# Side-chain swaps in an antibody Fv against a MaoC-like protein

The target is a bacterial MaoC-like domain-containing protein, or possibly one domain of it.

Target sequence: MNGMSKQVYYEDIQIGYTLPVLIKHPTPRQLVMWAGASGEFSEMHYDKDFALRMGFPGIIVHGMLMASFLAQLITNWMGECGNLKKIKTVNRQFVLVDQEIYCNGKVIEKYEKDNEHLIKFEIWVEDQKRERCVTGEAIVSLTSQEMN

Starting Fv, numbered sequentially along each chain: VH: QVQLQQSDAELVKPGASVKISCKASGYSFTEFAMHWVKQKPEQGLEWIGYIDPEDGEAKYNEKFKGKATLTADKSSSTAYMQLNSLTSEDSAVYFCKMDDFLYWGQGTTLTVSS VL: DIVMTQSQKFMSTSLGNRVSVTCKASQNVGSELAWFQQKPGQSPKTLIYSANTRFSGVPDRFTGSGSGTDFTLTINNVQSEDLAEYFCQQNYDYPLTFGGGTKLEIK

Predicted structure:
């Protein structure tokens, strides 16, 4: 099985469906890798003394790295024929590096537009206290099973 | 250090518009939403909304939709709140606030008077 | 909207005493609660976030406790500079909402 996954079809999905939780543990090394790839070199993500001077209790995770985990949550689920159309997130709270976080999604809308079969998700990242540190929405197009 | 520097106090007439600025320094401006809060004398605090400086999208308290317009300028690290069709009920101190709870600006007093 | 209630509008105490400021949410907000201090003529300053975590530079005589719907800010060894109004805020859901405030007077 060369990474092939079962395709998720539009007709299979109901409003209220919850995605399998994606568990992440961002490390200082991952933050360095993200900074290099994204160009986000704000010192609060790698310089502890700087983060402390800013008023954080330590190094914090990039907001866009957490958004990328939410994108992964969806793309892991939707399969190769799905297409992530839009993802929008809001950083509500910081997340400290080396903390376990939980990426979640729930279907809130299902509709068709411009010959596409669209699913809208509510998405969020929770910390170990189950506080929602990132919230947002995503839109996915899926293949229809009703082809003959 | 994180600093949110707001524009000076305003004295305006009813019906006018005003634009209050909040200049951020000491952090990556686009990484945190900028919130706005209203405080009237001897009354509580009211959340107006936030602007996401990354993409310019705003979320509003329903009470302030049509009253407030939130914008941000990445190049100057400055958030703005425009208040339209001013009445005496808009007289208050207005604060910008980094994120849900982190840092507050010094406040901008708006007085709407005939 | 989530209603935040601070039932004590005014509290009076003496230097060195311990006071507790309470805040009640109309629904479960987990630990998503912050406390702010506003001294006369100043902007609010963050004291506590996540119900019980002190913000940078806040003296350890300030402590937060509670979860769900009932929250407490405790000030041990009250100092003269603690003359202020104290507000709670929930950040569980939008709109963000604040308690009505508790004014602390020091005799």
């Amino acid at each position: 099985m060369n990474g092939m996954s079962k395709q998720v079809y539009y007709e299979d999905i109901q409003i209220g469906y919850t995605l399998p939780v994606l568990i992440k543990h961002p490390t200082p090394r991952q933050l360095v890798m993200w900074a290099g790839a994204s160009g986000e070199f704000s010192e609060m993500h790698y310089d502890k003394d700087f983060a402390l001077r800013m008023g954080f209790p330590g190094i914090i995770v990039h907001g866009m790295l957490m958004a990328s985990f939410l994108a992964q949550l969806i793309t892991n689920w939707m399969g190769e024929c799905g297409n992530l159309k839009k993802i929008k997130t809001v950083n509500r709270q910081f997340v400290l590096v080396d903390q376990e976080i939980y990426c979640n999604g729930k279907v809130i809308e299902k509709y068709e537009k411009d010959n596409e079969h669209l699913i809208k998700f509510e998405i969020w990242v929770e910390d170990q206290k189950r506080e929602r540190c990132v919230t947002g929405e995503a839109i996915v197009s899926l293949t229809s099973q009703e082809m003959n | 250090q994180v600093q949110l520097q707001q524009s000076d106090a305003e004295l305006v007439k009813p019906g006018a518009s005003v634009k209050i600025s909040c200049k951020a320094s000491g952090y990556s401006f686009t990484e945190f939403a900028m919130h706005w809060v209203k405080q009237k004398p001897e009354q509580g605090l009211e959340w107006i909304g936030y602007i996401d400086p990354e993409d310019g999208e705003a979320k509003y308290n329903e009470k302030f939709k049509g009253k407030a317009t939130l914008t941000a300028d990445k190049s100057s690290s400055t958030a703005y709140m425009q208040l339209n069709s001013l009445t005496s009920e808009d007289s208050a101190v207005y604060f910008c606030k980094m994120d849900d709870f982190l840092y507050w600006g010094q406040g901008t007093t708006l007085t709407v008077s005939s | 909207d989530i209603v935040m209630t601070q039932s004590q509008k005014f509290m009076s105490t003496s230097l060195g005493n311990r006071v507790s400021v309470t805040c009640k949410a109309s629904q479960n907000v987990g630990s998503e609660l912050a406390w702010f201090q506003q001294k006369p003529g100043q902007s609010p300053k963050t004291l506590i976030y996540s119900a019980n975590t002190r913000f940078s530079g806040v003296p350890d005589r300030f402590t937060g406790s509670g979860s769900g719907t009932d929250f407490t800010l405790t000030i041990n060894n009250v100092q003269s500079e603690d003359l202020a109004e104290y507000f709670c805020q929930q950040n569980y859901d939008y709109p963000l909402t604040f308690g009505g405030g508790t004014k602390l007077e020091i005799k």

All structures and binding outcomes here are computed, not measured.

## Heavy-chain p.Asp100Gln; light-chain p.Glu32Tyr and p.Asp93Ser

Problem: Heavy-chain Asp100 forms a salt bridge with target Arg92, which light-chain Asp93 grazes. Light-chain Glu32 rests on target Glu131. What happens when all three acids become neutral?

Solution: Predicted binding is weaker, so the starting design remains the reference. The candidate has no reliable pose. Losing the salt bridge could matter, but the swaps cannot be separated.

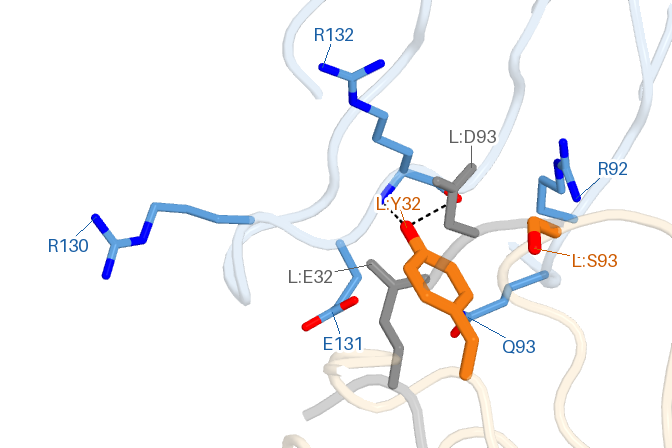
Light-chain p.Glu32Tyr and p.Asp93Ser near target Arg92 and Glu131, with old side chains gray, new ones orange and target residues blue. Here and below, any dashes link polar atoms that lie close in one sampled model; the description keeps to bonds found in a majority of the models.

## Heavy-chain p.Ser28Thr and p.Phe32Leu; light-chain p.Ser31Lys

Problem: Heavy-chain Ser28 brushes target Ser42 and Met44, while heavy-chain Phe32 lies against target Met44 and Phe56. Light-chain Ser31 hydrogen-bonds to target Glu131. How does this combination fare?

Solution: The calculation strongly disfavors it. No dependable pose emerges, so a poorer hydrophobic fit without the ring is only one possible cause.

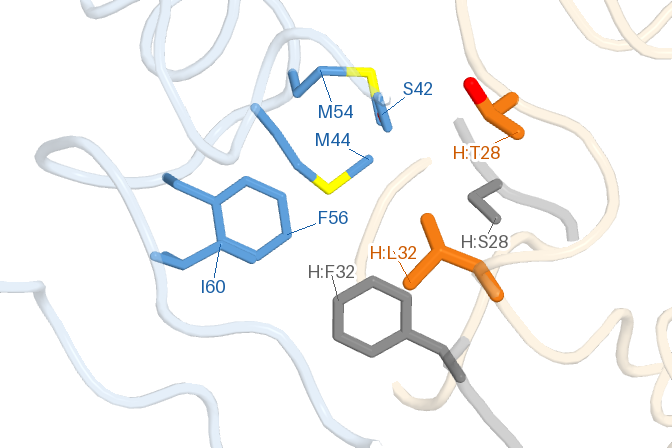
Heavy-chain p.Phe32Leu and p.Ser28Thr near target Ser42, Met44 and Phe56.

## Heavy-chain p.Asp52Gln

Problem: Heavy-chain Asp52, in CDR-H2, forms a salt bridge with target Lys88. How does a longer, neutral amide compare?

Solution: This candidate is predicted to bind better and becomes the reference. Gln52 hydrogen-bonds to the backbone of target Thr89 and leans on target Val90. Reaching along this strand apparently outweighs the lost charge pairing, even though heavy-chain Asp55 also loses its bridge to target Lys88.

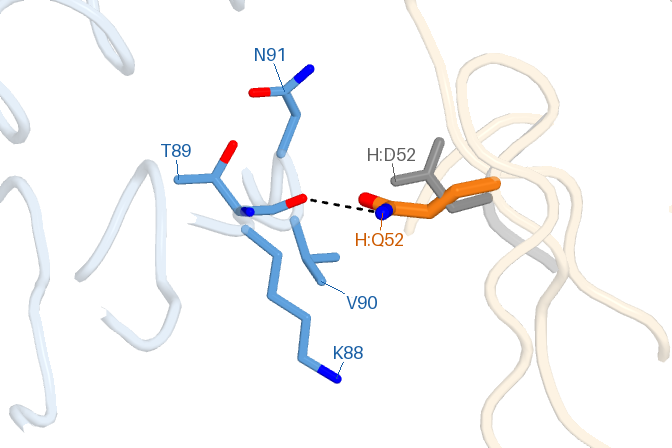
Heavy-chain p.Asp52Gln beside target Lys88, Thr89 and Val90.

## Heavy-chain p.Glu31Thr; light-chain p.Glu32Tyr and p.Tyr49Leu

Problem: Heavy-chain Glu31 touches target Met44 and hydrogen-bonds to target His45 and, through its backbone, Asn91. It also sits near the like-charged target Glu40. Light-chain Glu32 and Tyr49 meet target Glu131 and Phe94, respectively. What does replacing all three do?

Solution: Predicted binding is much weaker, and the Fv cannot be placed reliably. Threonine may be too short to reach target His45, although either light-chain swap could contribute.

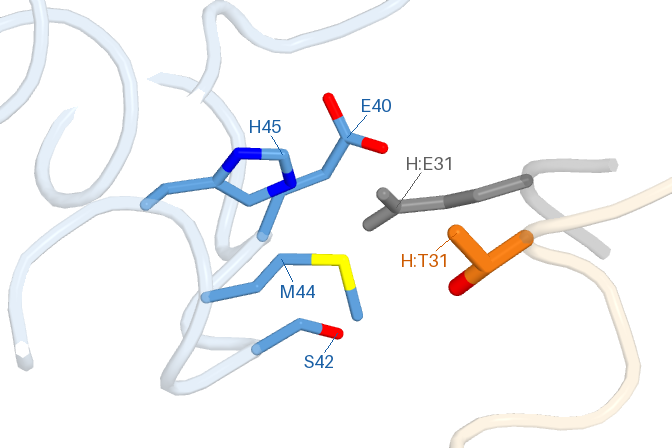
Heavy-chain p.Glu31Thr near target Glu40, Met44 and His45.

## Light-chain p.Tyr49Leu

Problem: Framework residue light-chain Tyr49 lies against target Phe94. What if it alone becomes leucine?

Solution: Predicted binding is essentially unchanged, and the reference keeps tyrosine. Leu49 still meets target Phe94, suggesting that hydrophobic bulk suffices. This points to the other swaps, or the combination, as the previous candidate's trouble.

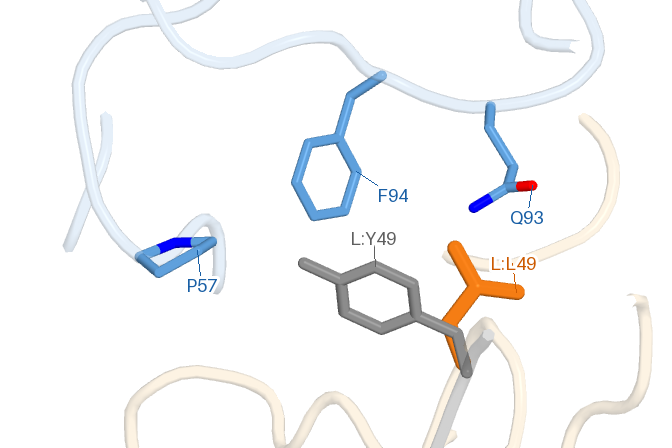
Light-chain p.Tyr49Leu beside target Pro57 and Phe94.

## Heavy-chain p.Asp100Glu

Problem: Heavy-chain Asp100, in CDR-H3, pairs with target Arg92. Does an extra methylene matter?

Solution: The calculation favors it, and Glu100 joins the reference. It keeps the salt bridge and also packs against target Arg92, while heavy-chain Phe101 shifts from target Gln93 to Phe94. The longer acid probably meets the arginine more comfortably.

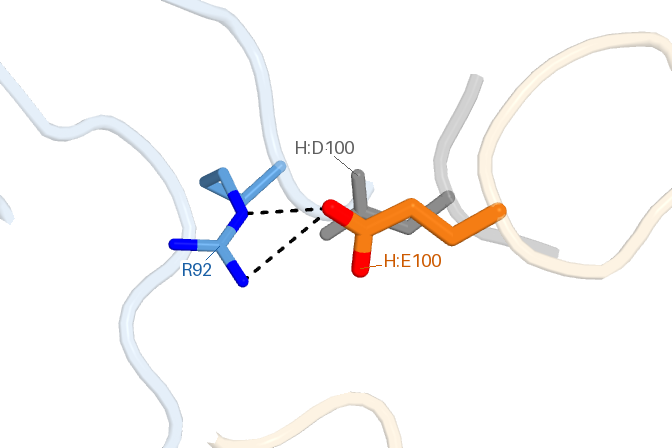
Heavy-chain p.Asp100Glu beside target Arg92.

## Light-chain p.Ser31Tyr and p.Tyr49Gln

Problem: Light-chain Ser31 now only skims target Glu131, and light-chain Tyr49 contacts target Phe94. What follows from adding one ring and removing another?

Solution: The pair is predicted to bind worse. Tyr31 rests on target Lys129 and Glu131, and Gln49 still touches target Phe94. A polar amide may suit that ring less than tyrosine or leucine does, but neither swap is isolated.

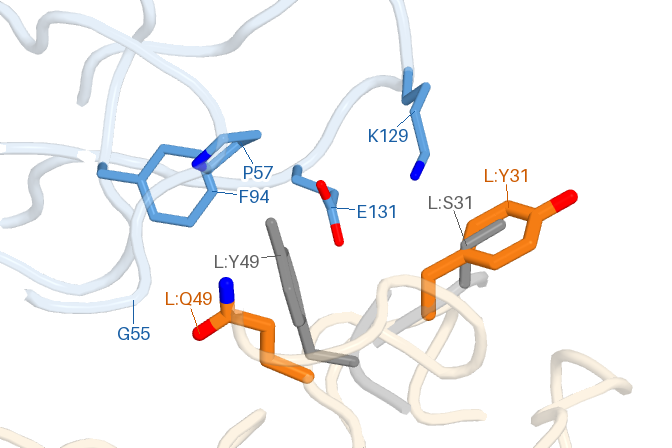
Light-chain p.Tyr49Gln and p.Ser31Tyr near target Phe94, Lys129 and Glu131.

## Light-chain p.Tyr94Glu

Problem: Light-chain Tyr94, in CDR-L3, lies against target Arg92 and hydrogen-bonds to it. How does an acid fare beside this positive charge?

Solution: The candidate is heavily disfavored by the calculation. Glu94 hardly reaches target Arg92 and forms no salt bridge. Tyrosine likely offers reach and a broad face that charge cannot replace.

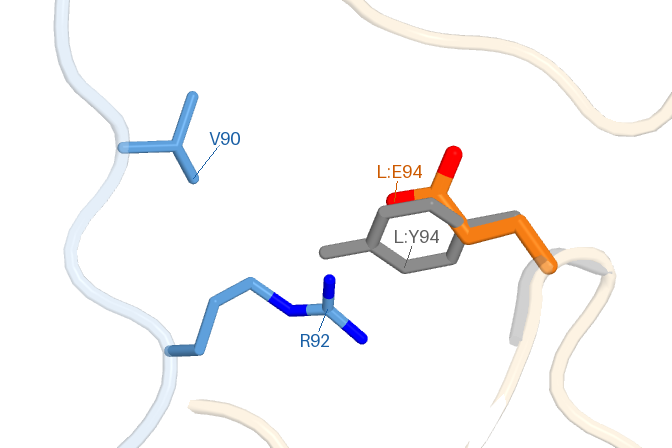
Light-chain p.Tyr94Glu near target Val90 and Arg92.

## Light-chain p.Tyr49Gln and p.Phe55Gln

Problem: Light-chain Tyr49 covers target Phe94, and light-chain Phe55 rests on target Gly55. What do two glutamines do here?

Solution: Predicted binding is weaker. Both keep those partners, but heavy-chain Gln52 leaves target Val90 and heavy-chain Phe101 leaves target Phe94. This largely nonpolar patch may disfavor amides, though neither swap can be singled out.

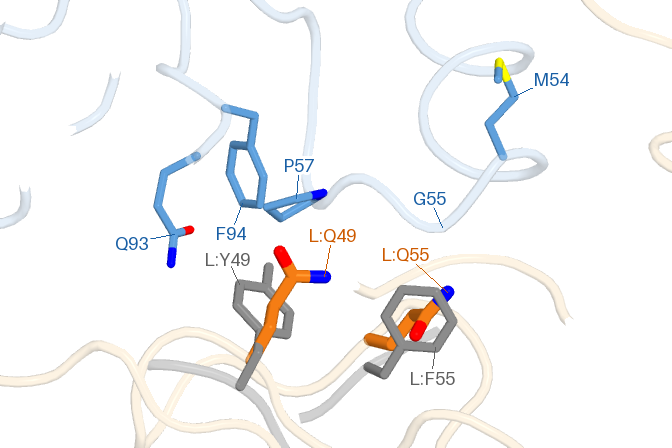
Light-chain p.Tyr49Gln and p.Phe55Gln near target Gly55, Pro57 and Phe94.

## Heavy-chain p.Gln52Thr; light-chain p.Phe55Tyr

Problem: Heavy-chain Gln52 engages target Val90 and the Thr89 backbone, while light-chain Phe55 touches target Gly55. How do two hydroxyl-bearing replacements compare?

Solution: They are predicted to bind worse. Light-chain Tyr55 adds a hydrogen bond to the target Met54 backbone, but heavy-chain Thr52 only grazes target Lys88 and Val90. Its shorter reach is a plausible, unisolated cause.

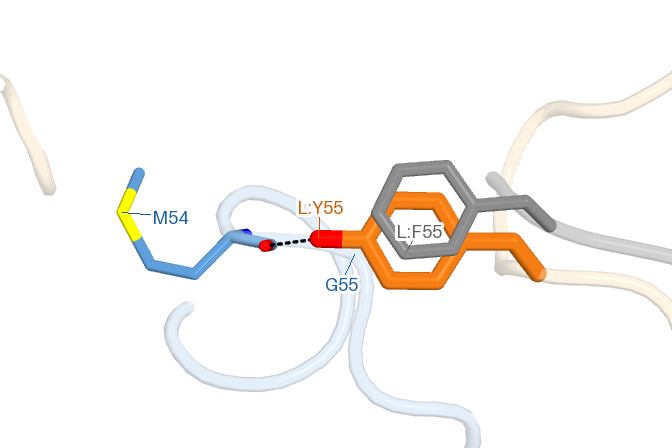
Light-chain p.Phe55Tyr beside target Met54 and Gly55.

## Light-chain p.Ser50Val

Problem: Light-chain Ser50, in CDR-L2, hydrogen-bonds to target Gln93 and Glu131 and, through its backbone, Lys129. What does valine change?

Solution: The calculation disfavors this swap. Val50 makes only glancing contact with those residues, although light-chain Ser31 gains hydrogen bonds to target Glu131. This polar spot seems to need serine's hydroxyl or small size.

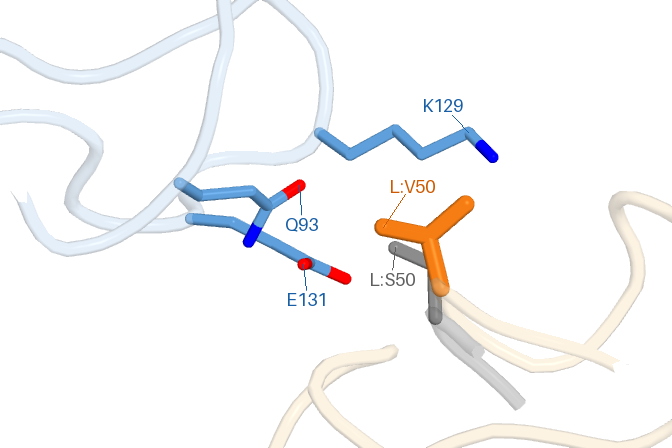
Light-chain p.Ser50Val near target Gln93, Lys129 and Glu131.

## Light-chain p.Tyr94Gln

Problem: Light-chain Tyr94 gives target Arg92 both a ring and a hydrogen bond. How does a neutral amide perform instead?

Solution: Predicted binding is far weaker. Gln94 holds no lasting target contact. With glutamate also faring badly, the likely cause is loss of the tyrosine, whatever the replacement's charge.

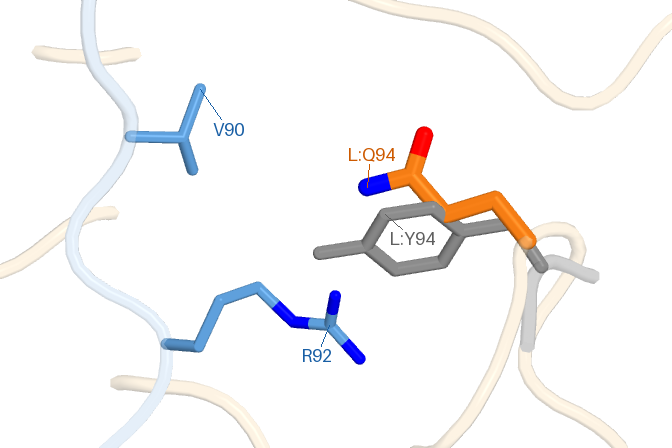
Light-chain p.Tyr94Gln near target Val90 and Arg92.

## Heavy-chain p.Glu57Leu

Problem: Heavy-chain Glu57, in CDR-H2, rests against target Lys88. What happens with a hydrophobic side chain?

Solution: The candidate is predicted to bind worse. Leu57 loses target Lys88 and merely brushes target Val90. An acid presumably complements the lysine better.

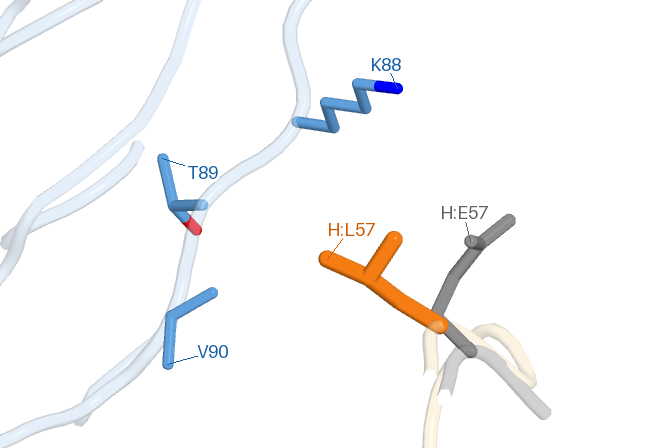
Heavy-chain p.Glu57Leu near target Lys88 and Val90.

## Light-chain p.Glu32Asn and p.Phe55Leu

Problem: Light-chain Glu32 sits against target Glu131, and light-chain Phe55 against target Gly55. What is the effect of shrinking both?

Solution: Predicted binding is stronger, and both swaps enter the reference. Asn32 largely withdraws from target Glu131, Leu55 stays on target Gly55, and light-chain Tyr49 gains target Pro57. Relief of charge repulsion may help, but the candidates with neutral Tyr32 were disfavored, and neither swap is tested alone.

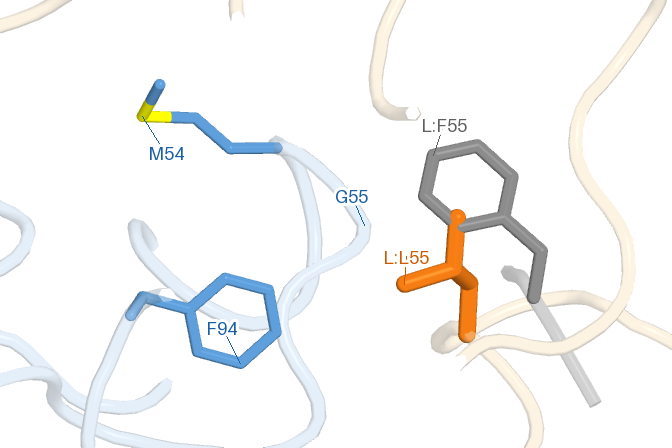
Light-chain p.Phe55Leu near target Met54, Gly55 and Phe94.

## Heavy-chain p.Gln52Asp

Problem: In the current reference, heavy-chain Gln52 leans on target Val90. How does the original aspartate fare in this setting?

Solution: The reversal is disfavored by the calculation. Heavy-chain Asp52 and Asp55 both regain salt bridges to target Lys88. As with threonine, the shorter side chain gives up packing on target Val90, which seems to matter more.

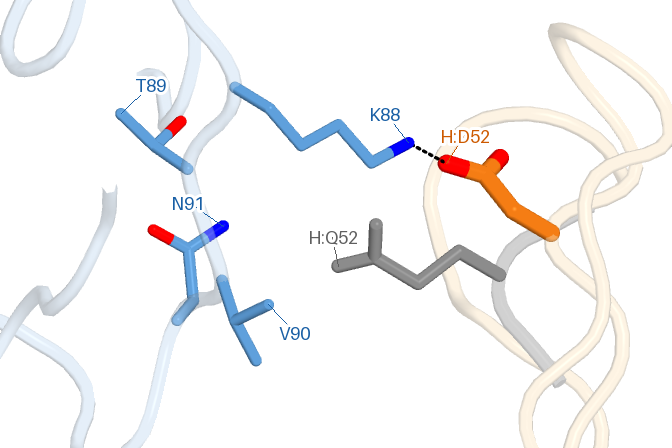
Heavy-chain p.Gln52Asp beside target Lys88, Thr89 and Val90.

## Heavy-chain p.Ala33Pro, p.Asp99Gly and p.Leu102Ile

Problem: On the heavy chain, Ala33 has no persistent target contact, Asp99 skims target Asn91 and Arg92, and Leu102 lies against target Phe56 and Phe94. What does reshaping CDR-H1 and CDR-H3 together do?

Solution: The calculation favors this candidate, making it the reference. Pro33 meets target Asn91, Gly99 has no stable contact, and Ile102 keeps both phenylalanines. Heavy-chain Phe32 trades target Met44 for Ile60 and Phe94, and heavy-chain Glu31 gains a hydrogen bond to the target Gly63 backbone. The loops may seat more snugly, but the credit belongs to the group.

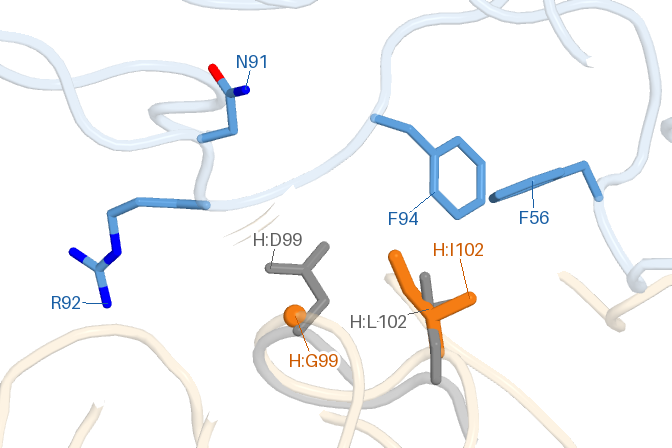
Heavy-chain p.Leu102Ile and p.Asp99Gly near target Phe56, Asn91, Arg92 and Phe94.

## Heavy-chain p.Asp55Asn and p.Glu100Pro

Problem: Heavy-chain Asp55 scarcely touches target Lys88, while heavy-chain Glu100 packs and pairs with target Arg92. What happens without these charges?

Solution: Predicted binding is weaker, so the reference stands. Asn55 has no regular contact, Pro100 touches target Gln93 instead of Arg92, and heavy-chain Phe32 slips off target Phe56, Ile60 and Phe94. The missing salt bridge is a likely contributor, as with Gln100, although both came with other swaps.

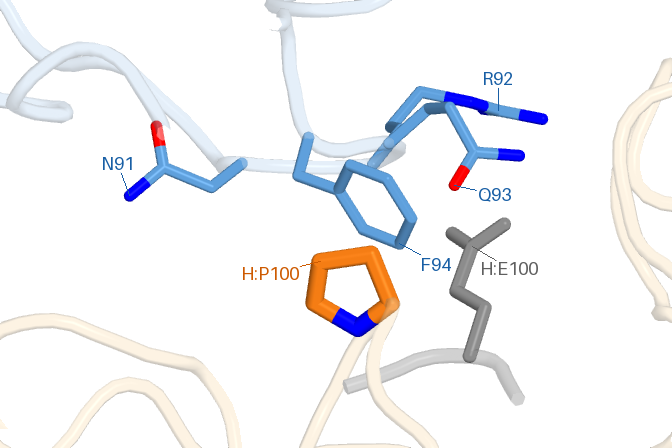
Heavy-chain p.Glu100Pro near target Arg92, Gln93 and Phe94.

## The resulting design

The best candidate carries heavy-chain p.Ala33Pro, p.Asp52Gln, p.Asp99Gly, p.Asp100Glu and p.Leu102Ile, with light-chain p.Glu32Asn and p.Phe55Leu. It is predicted to bind far better than the starting design, with a confidently modelled interface.

Final sequence: VH: QVQLQQSDAELVKPGASVKISCKASGYSFTEFPMHWVKQKPEQGLEWIGYIQPEDGEAKYNEKFKGKATLTADKSSSTAYMQLNSLTSEDSAVYFCKMGEFIYWGQGTTLTVSS VL: DIVMTQSQKFMSTSLGNRVSVTCKASQNVGSNLAWFQQKPGQSPKTLIYSANTRLSGVPDRFTGSGSGTDFTLTINNVQSEDLAEYFCQQNYDYPLTFGGGTKLEIK

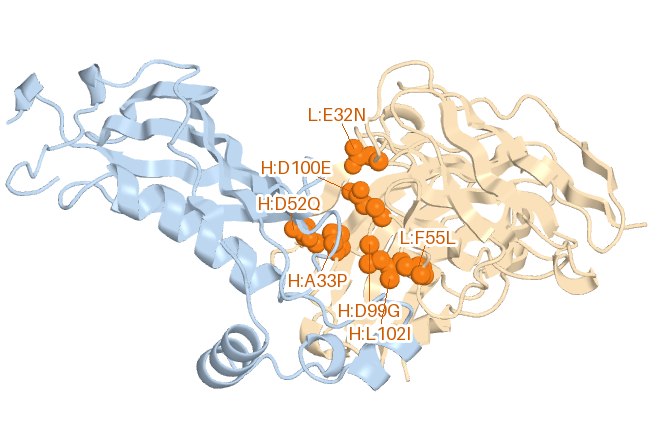
The whole final complex, with the target pale blue, the binder pale orange and side chains that differ from the start as orange spheres.

## What this target wants from a binder

Around target Arg92, the predictions favor tyrosine at light-chain 94 and an acid at heavy-chain 100, preferably glutamate. Along the target strand from Lys88 to Asn91, they favor glutamine's reach at heavy-chain 52 and an acid at heavy-chain 57.

The modelled hydrophobic patch of target Phe56, Pro57, Ile60 and Phe94 is covered by heavy-chain Phe32, Phe101 and Ile102 and by light-chain Tyr49, where leucine is tolerated. Polar target Lys129 and Glu131 suit serine at light-chain 50. Heavy-chain Glu31 hydrogen-bonds to target His45 and Gly63 and looks worth keeping, though it is never changed alone. Heavy-chain Pro33, Gly99 and Ile102 are favored as a set, as are light-chain Asn32 and Leu55.

The predictions argue against glutamate or glutamine at light-chain 94, aspartate at heavy-chain 52, and the hydrophobic swaps tried at light-chain 50 and heavy-chain 57. On weaker evidence from combined swaps, they also discourage a neutral heavy-chain 100, glutamine at light-chain 49 and tyrosine at light-chain 32.